User: A phenylalanine sits amid a largely helical patch on my target, 6,7-dimethyl-8-ribityllumazine synthase from Phycisphaerae. How does my 65-residue minibinder meet it?

Target: MRQTNPTPLATVPATARIAVVGANWHTSIVDGLRHGAQKAYDAAGGTQALSEFTAPGAFELPVLAASLLQEGFDGVAVLGCIIKGETIHDEVIAHAIAQGCTQLAITTQKPVGFGVITANTLAQAEARSADNPNNKGYEAMVAVTGVLSTMGSLR

Starting binder: SSLFGMSREQLRQYMQDVLEILAEYLEEDDDEELREFYEEFKAALQDNGDPAEAYEIFRKFFRGF

Predicted starting complex, target first:
């Protein structure tokens, strides 16, 4: 039998402690992102239960992620949704959150998976949180498990 | 009080990063309402200002996300 399956993404170390933090805004969308993150974690061979947390909103995701990484989590996926027009200068907010997460990953040398949707419409956000591999939460967790797998091989 | 378990120093750094991003946006797109907020936010962060105060100023201006 000759089968070409996609190579499994990454095999996460069995001892890895991974957190998921979802914003408490657009919770139906964020629930979809959590589902996607769980699927990516399972596909990476995750054996420990994911630790799940809630932030007041997307702006607080970098600071809560920082606290969790300081407490000994090996990686964190942050999940949120910003729909254009719900606040003035939403692009500033999206930029701040992304930069905060990137800075955190660099300074801690631990992966921060970025699962924050920025969309023009609710329908677009729903599409990015649907049950398929284009789910932004899935992509965020693929990044977390992938980095942890690569770092594990650097020993 | 500590916000979400992070240290005062972590919150200050995040608020200062936000301040720099705002300054960049104001150089390209001068919005008077954003500039007024920026000046208030900047003042709260100056001279050993309390980053929790700056965060509260931010959240009063930016809500719903």
């Amino acid at each position: 039998m000759r089968q070409t399956n996609p190579t499994p993404l990454a095999t996460v170390p069995a001892t890895a402690r991974i957190a998921v933090v979802g914003a408490n805004w657009h919770t139906s969308i964020v629930d979809g992102l959590r589902h996607g993150a769980q699927k990516a974690y399972d596909a990476a061979g995750g054996t420990q239960a994911l630790s799940e947390f809630t932030a007041p909103g997307a702006f607080e995701l970098p600071v809560l992620a920082a606290s969790l990484l300081q407490e000994g989590f090996d990686g964190v996926a942050v999940l949120g949704c910003i729909i254009k027009g719900e606040t003035i200068h939403d692009e500033v907010i999206a930029h701040a959150i992304a930069q905060g997460c990137t800075q955190l990953a660099i300074t801690t040398q631990k992966p921060v998976g970025f699962g924050v949707i920025t969309a023009n419409t609710l329908a677009q956000a729903e599409a990015r949180s649907a049950d398929n591999p284009n789910n932004k939460g899935y992509e965020a967790m693929v990044a977390v498990t992938g980095v942890l797998s690569t770092m594990g091989s650097l020993r | 009080s500590s916000l979400f378990g992070m240290s005062r120093e972590q919150l200050r750094q995040y608020m200062q990063d936000v301040l720099e991003i705002l300054a960049e946006y104001l150089e390209e797109d001068d919005d008077e309402e954003l500039r007024e907020f920026y000046e208030e936010f900047k003042a709260a962060l100056q001279d050993n200002g309390d980053p929790a105060e700056a965060y509260e100023i931010f959240r009063k201006f930016f809500r719903g996300f």

Expert: The binder's first and third helices surround that residue, target Phe59, while binder Tyr55 and Arg59 make polar contacts with neighbouring Glu60. All structures and outcomes here are a structural model's predictions, plausible but not verified by measurement.

User: What happens with the binder swaps Glu24Asp, Glu33Lys, Phe58Leu and Phe61Thr?

Expert: The glutamates graze target His95 and Ile88 respectively, Phe58 rests on target Phe59 and Ile93, and Phe61 on Ile88. This candidate ranks lower than the start. It has no reliable pose; losing two aromatic rings may matter, but no swap is isolated.

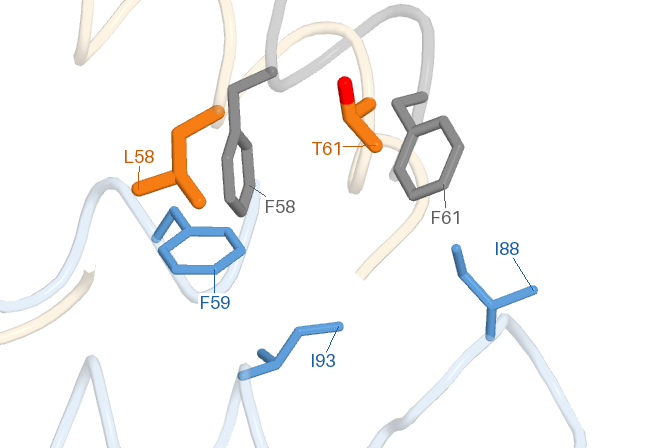
Phe58Leu and Phe61Thr, with old side chains gray, new ones orange, and target Phe59, Ile88 and Ile93 blue. Throughout, dashed lines are the polar contacts of just the one model drawn; the text goes by what most predictions agree on, which may be fewer bonds.

User: And Gln10Ser, Tyr14Gly, Met15Phe and Tyr25Asn?

Expert: In helix 1, Tyr14 hydrogen-bonds to the target's Phe59 backbone and covers Phe59, Pro62 and Val63. Met15 also meets Phe59, Tyr25 lies against target Glu91 and Val92, and Gln10 brushes target Ala66 and Gln70. The set is predicted to impair binding greatly. No dependable pose emerges, possibly because so much tyrosine surface disappears and glycine destabilizes helices.

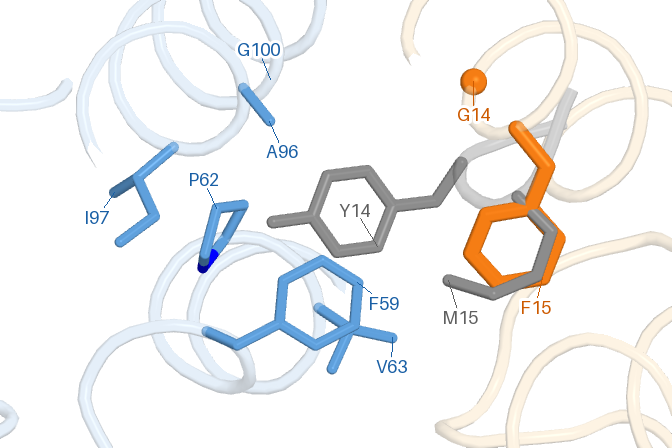
Tyr14Gly and Met15Phe near target Phe59, Pro62 and Val63.

User: What about Ile21Val?

Expert: Ile21, in helix 1, sits against target His95 and Ala96. The ranking hardly moves, so the start remains the working design. Valine keeps both contacts and adds target Gln99, suggesting that the smaller branched side chain suffices.

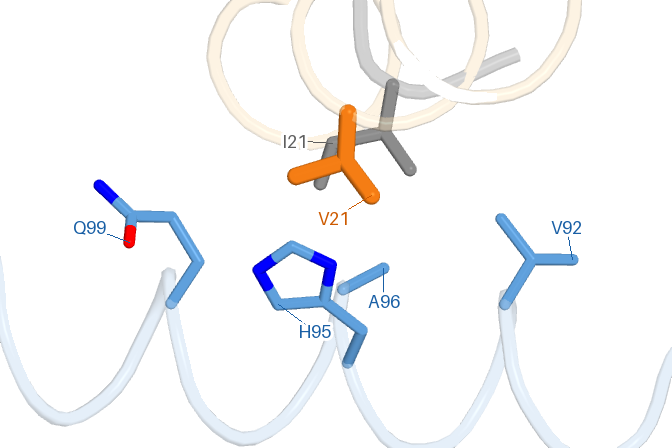
Ile21Val beside target His95, Ala96 and Gln99.

User: How does Glu24Tyr fare?

Expert: Glu24, in the same helix, only skims target His95. This candidate ranks higher and becomes the working design. The tyrosine has no stable target contact, so its own contacts don't explain the gain. The pose shifts, bringing binder Met6, Tyr14 and Asp17 against target Ala66, Gly100 and Gln99 respectively, while binder Tyr14 and Val18 leave Phe59.

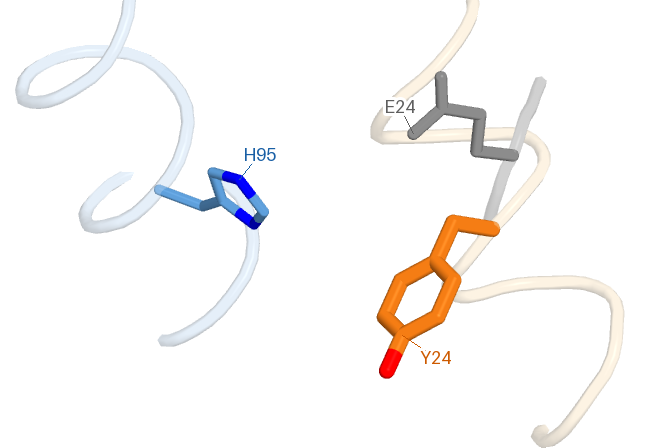
Glu24Tyr with target His95.

User: What does Met6Leu do?

Expert: Met6, in the opening loop, lies on target Val63 and Ala66. The swap is predicted to improve binding and is kept. Leucine adds target Ser67, binder Phe4 gains target Glu60 and Leu64, and binder Gln10 hydrogen-bonds to target Gln70. A less flexible hydrophobic side chain may seat the loop better.

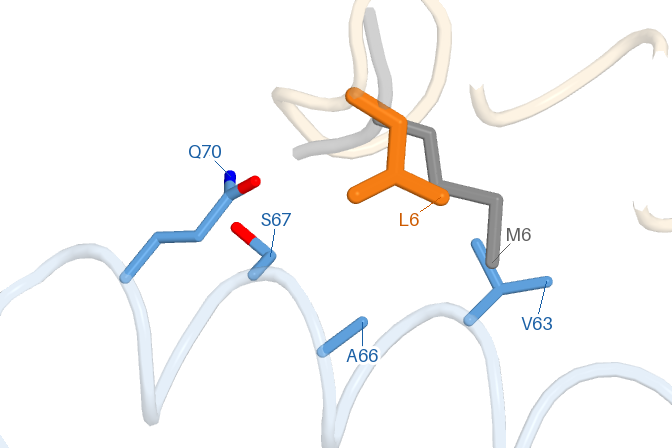
Met6Leu near target Val63, Ala66 and Ser67, with the old binder laid onto the new pose.

User: Suppose Ile21Val, Tyr55Phe, Gly64Lys and Phe65Tyr come together?

Expert: Ile21 touches target Val92, His95 and Ala96, while Tyr55 meets target Phe59 and hydrogen-bonds to Glu60. The backbones of Gly64 and Phe65 bond to target Trp25 and Ala58 respectively. The combination ranks lower. Both backbone bonds survive, but Val21 keeps only His95 and Phe55 loses the Glu60 bond; either loss could contribute.

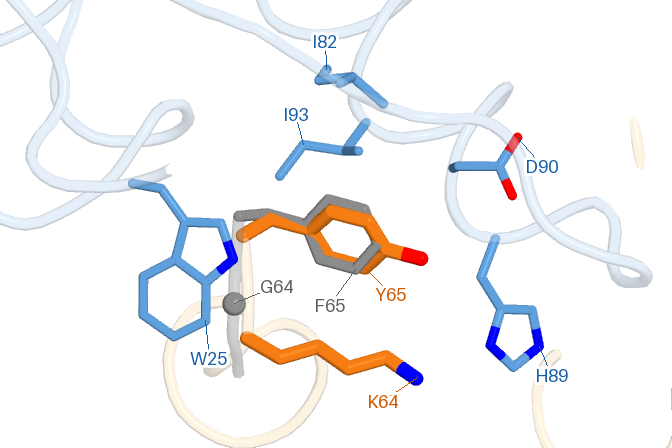
Phe65Tyr and Gly64Lys among target Trp25, Ile82, Asp90 and Ile93.

User: And Phe65Tyr alone?

Expert: The binder's terminal ring nestles against target Ile82, Asp90 and Ile93. Predicted binding is essentially unchanged, and phenylalanine stays. Tyrosine holds those contacts and adds hydrogen bonds to the target backbone at Phe59 and Asp90, which perhaps only repay the cost of shedding water.

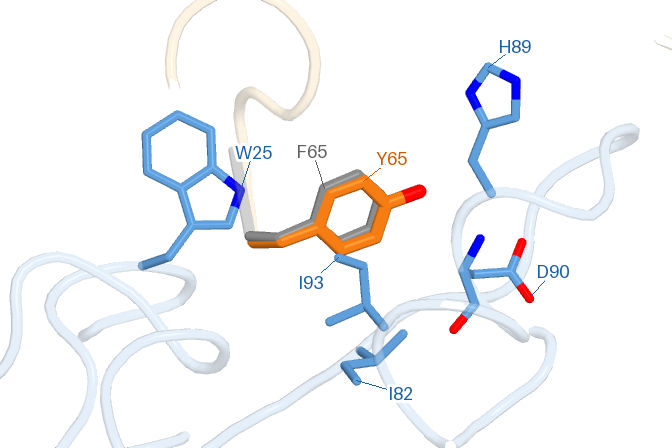
Phe65Tyr against target Ile82, Asp90 and Ile93.

User: What about Gly64Asp?

Expert: Gly64, in the tail, hydrogen-bonds through its backbone to target Trp25. The candidate ranks about level and is not kept. Aspartate leans on Trp25 instead, apparently an even trade.

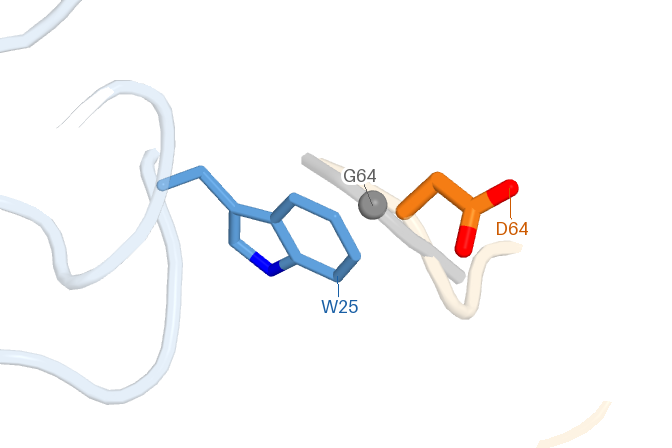
Gly64Asp beside target Trp25.

User: How does Tyr55Phe do by itself?

Expert: Tyr55, in helix 3, rests on target Phe59 and Glu60 and hydrogen-bonds to the latter. This candidate ranks far lower. Phenylalanine keeps the packing and adds target Val63, but the bond goes, as do binder Phe4's contacts with target Glu60 and Leu64. In this setting, the hydroxyl probably satisfies the acid and helps position the opening loop.

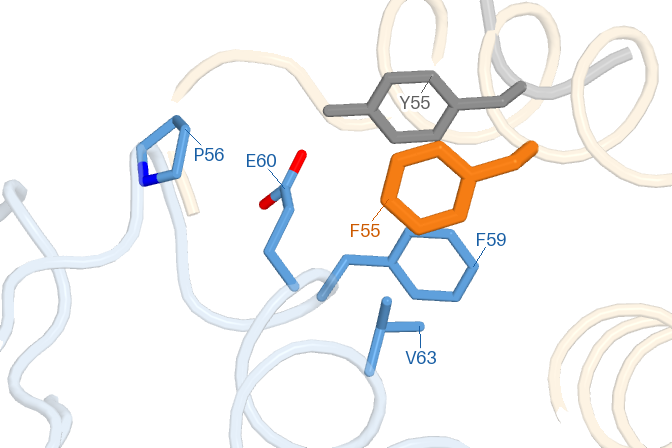
Tyr55Phe near target Phe59, Glu60 and Val63.

User: What of Leu6Met, Asp17Ser, Leu34Trp and Phe62Leu?

Expert: Leu6 covers target Val63, Ala66 and Ser67, and Asp17 grazes target Gln99 and Gln103. Leu34 meets target Ile88 and His89, while Phe62 meets His89 and Ile93. Together the swaps are predicted to impair binding severely. Met6 retains only Ala66, Ser17 touches Gln99, Trp34 lies on target His89 and Val92, and Leu62 on target Phe59 and Ile93. Undoing the favorable leucine at position 6 plausibly contributes.

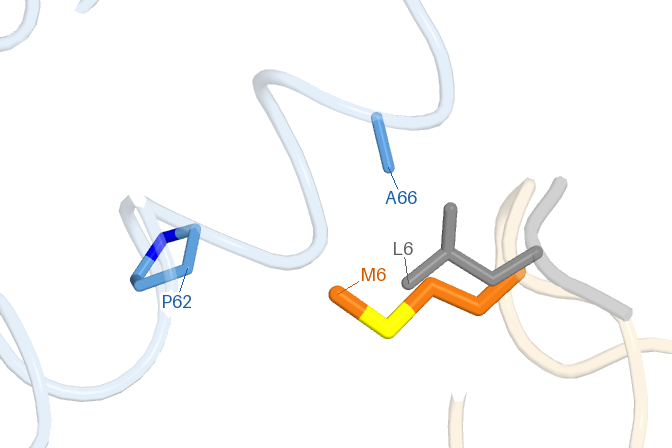
Leu6Met near target Pro62 and Ala66, with the old binder laid onto the new pose.

User: And Phe4Tyr, Gly5Ile, Met15Gln and Leu34Met?

Expert: Phe4 spans target Pro56, Glu60, Val63 and Leu64, with a backbone bond to Ser67. Gly5 brushes target Ser67 and Gln70, Met15 touches target Phe59, and Leu34 meets target Ile88 and His89. The result ranks much lower. Met34 keeps its partners, but Tyr4 and Ile5 scarcely reach the target and Gln15 has no lasting contact. The opening loop seems dislodged, though no single swap can be blamed.

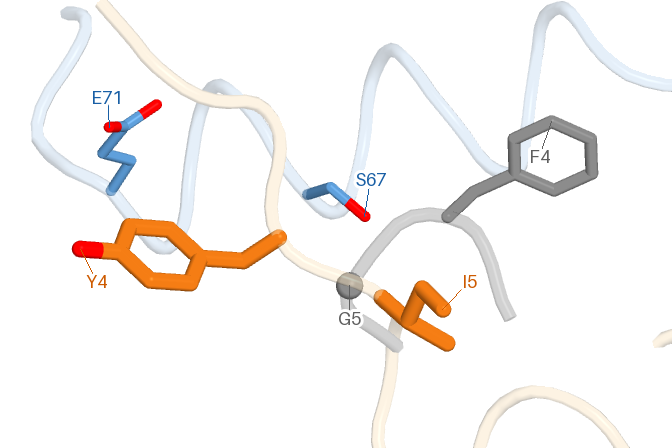
Phe4Tyr and Gly5Ile near target Ser67 and Glu71, with the old binder laid onto the new pose.

User: What does Arg63Lys do?

Expert: Arg63, in the binder's tail, has no consistent target partner. The ranking holds steady, and arginine stays. Lysine finds no partner either and has the same charge, which likely explains the tie.

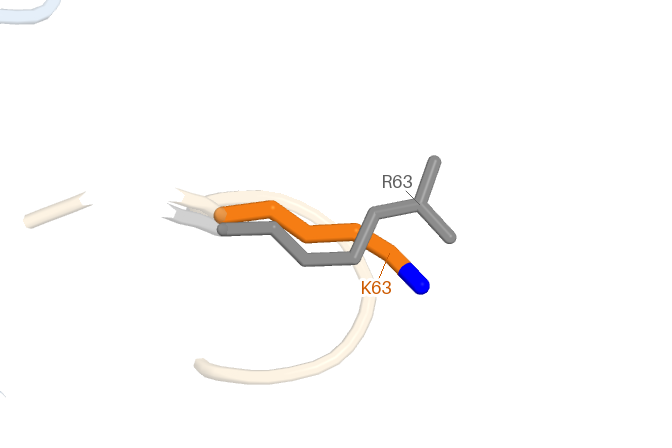
Arg63Lys, with no target residue close enough to draw.

User: And Arg59Ser?

Expert: Binder Arg59, in helix 3, forms a salt bridge with target Glu60. Serine is predicted to impair binding. It touches target Phe59 and hydrogen-bonds to Glu60, but a short neutral group probably cannot replace a positive charge beside that acid.

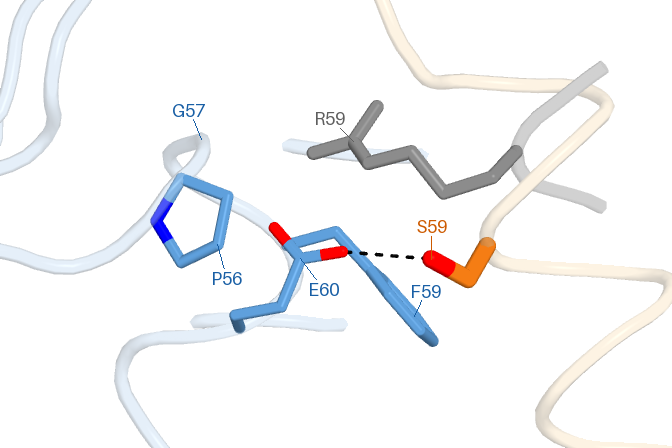
Arg59Ser beside target Phe59 and Glu60.

User: How about Phe4Tyr, Tyr14Arg, Phe37Leu and Tyr55Phe?

Expert: Phe4 lies across target Pro56, Glu60, Val63 and Leu64. Tyr14 covers target Phe59, Pro62 and Val63 and bonds to the Phe59 backbone. Phe37, in helix 2, has no regular contact, and Tyr55 bonds to Glu60. This candidate ranks higher, and all four swaps enter the working design.

Arg14 lies along target Pro62 and hydrogen-bonds to Gln99 and the Ala96 backbone, a role that suits its long chain and polar tip. Tyr4 keeps most of the loop's contacts, Leu37 stays off the interface, and Phe55 meets target Phe59, Glu60 and Val63. Since Tyr55Phe alone ranks far lower, its companions evidently offset or remove its cost, but which does so is unresolved.

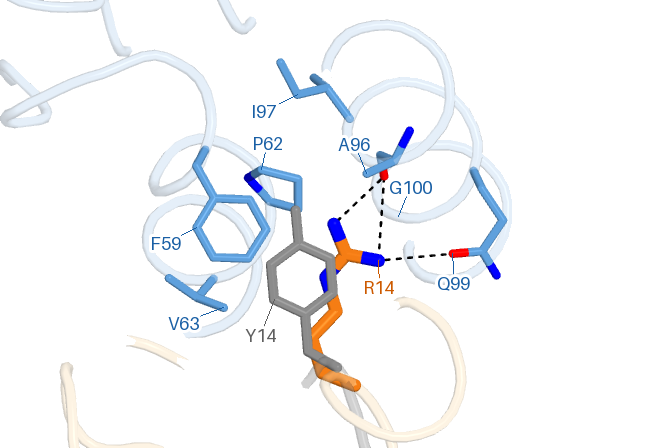
Tyr14Arg among target Pro62, Ala96 and Gln99.

User: What happens with Arg59Glu?

Expert: Binder Arg59 now simply rests against target Glu60. The swap ranks lower. Glutamate keeps that contact but puts two negative charges close together, so repulsion is the likely cause.

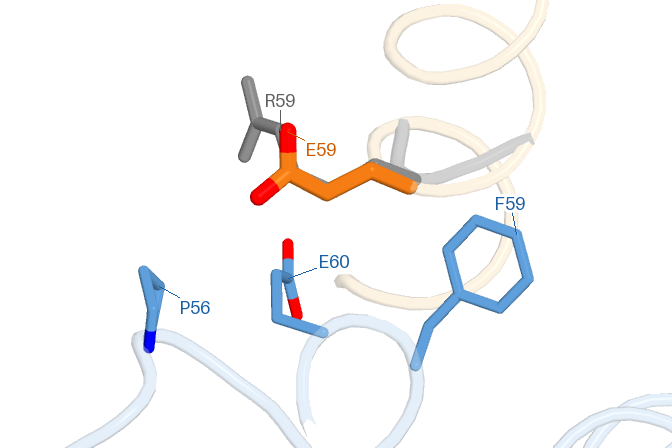
Arg59Glu near target Pro56, Phe59 and Glu60.

User: And Tyr4Glu, Arg59Lys, Phe62Tyr and Phe65Tyr?

Expert: Tyr4 covers target Glu60, Val63 and Leu64, and Arg59 also meets Glu60. Phe62 sits on target His89, Val92 and Ile93, and Phe65 on target Ile82, Asp90 and Ile93. These swaps are predicted to impair binding sharply. Without a trustworthy pose the cause is uncertain, though an acid near Glu60 or a hydroxyl crowded in at binder position 62 could be costly.

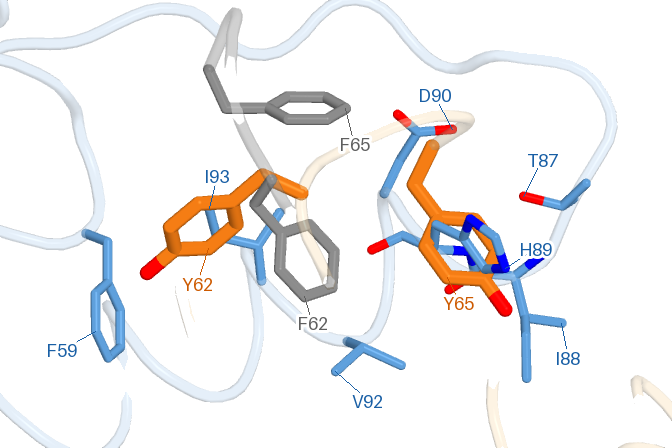
Phe62Tyr and Phe65Tyr near target His89, Asp90, Val92 and Ile93, with the candidate laid onto the working design's pose.

User: Which design is best overall?

Expert: The working design carrying Phe4Tyr, Met6Leu, Tyr14Arg, Glu24Tyr, Phe37Leu and Tyr55Phe ranks far higher than the start, and its interface is predicted with confidence.

Final binder: SSLYGLSREQLRQRMQDVLEILAYYLEEDDDEELRELYEEFKAALQDNGDPAEAFEIFRKFFRGF

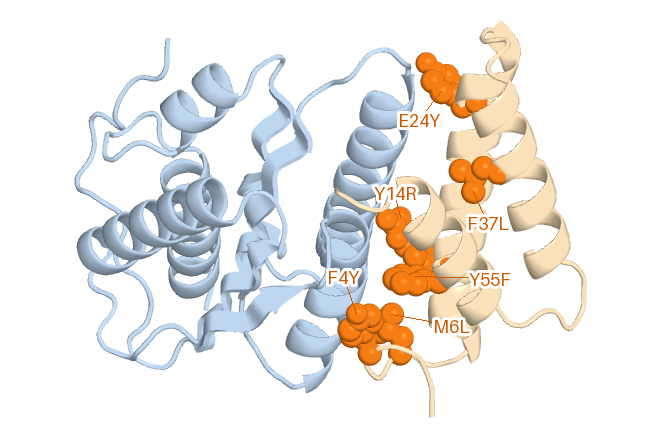
The final complex, with the target pale blue, the binder pale orange and side chains that differ from the start as orange spheres.

User: So what does this target want from a binder?

Expert: The predictions favor hydrophobic cover for target Phe59, supplied by binder Met15, Val18, Phe55 and Phe58. Binder Tyr25, Leu34, Phe61, Phe62 and Phe65 extend it over the target's Ile88 to Ile93 stretch, and binder Tyr24 ends up against His95. In the opening loop, they favor an aromatic ring at position 4 and leucine at 6, both on target Val63.

Among polar contacts, the favored design keeps binder Arg59 beside target Glu60, with hydrogen bonds from binder Arg14 and Asp17 to Gln99 and from binder Gln10 to Gln70. Binder positions 21, 63, 64 and 65 each tolerate the single swap tried.

The predictions argue against serine or an acid at binder position 59, and against combinations that strip several interface rings or lift the opening loop. Removing the hydroxyl at position 55 is disfavored alone, so that swap needs judging alongside its companions.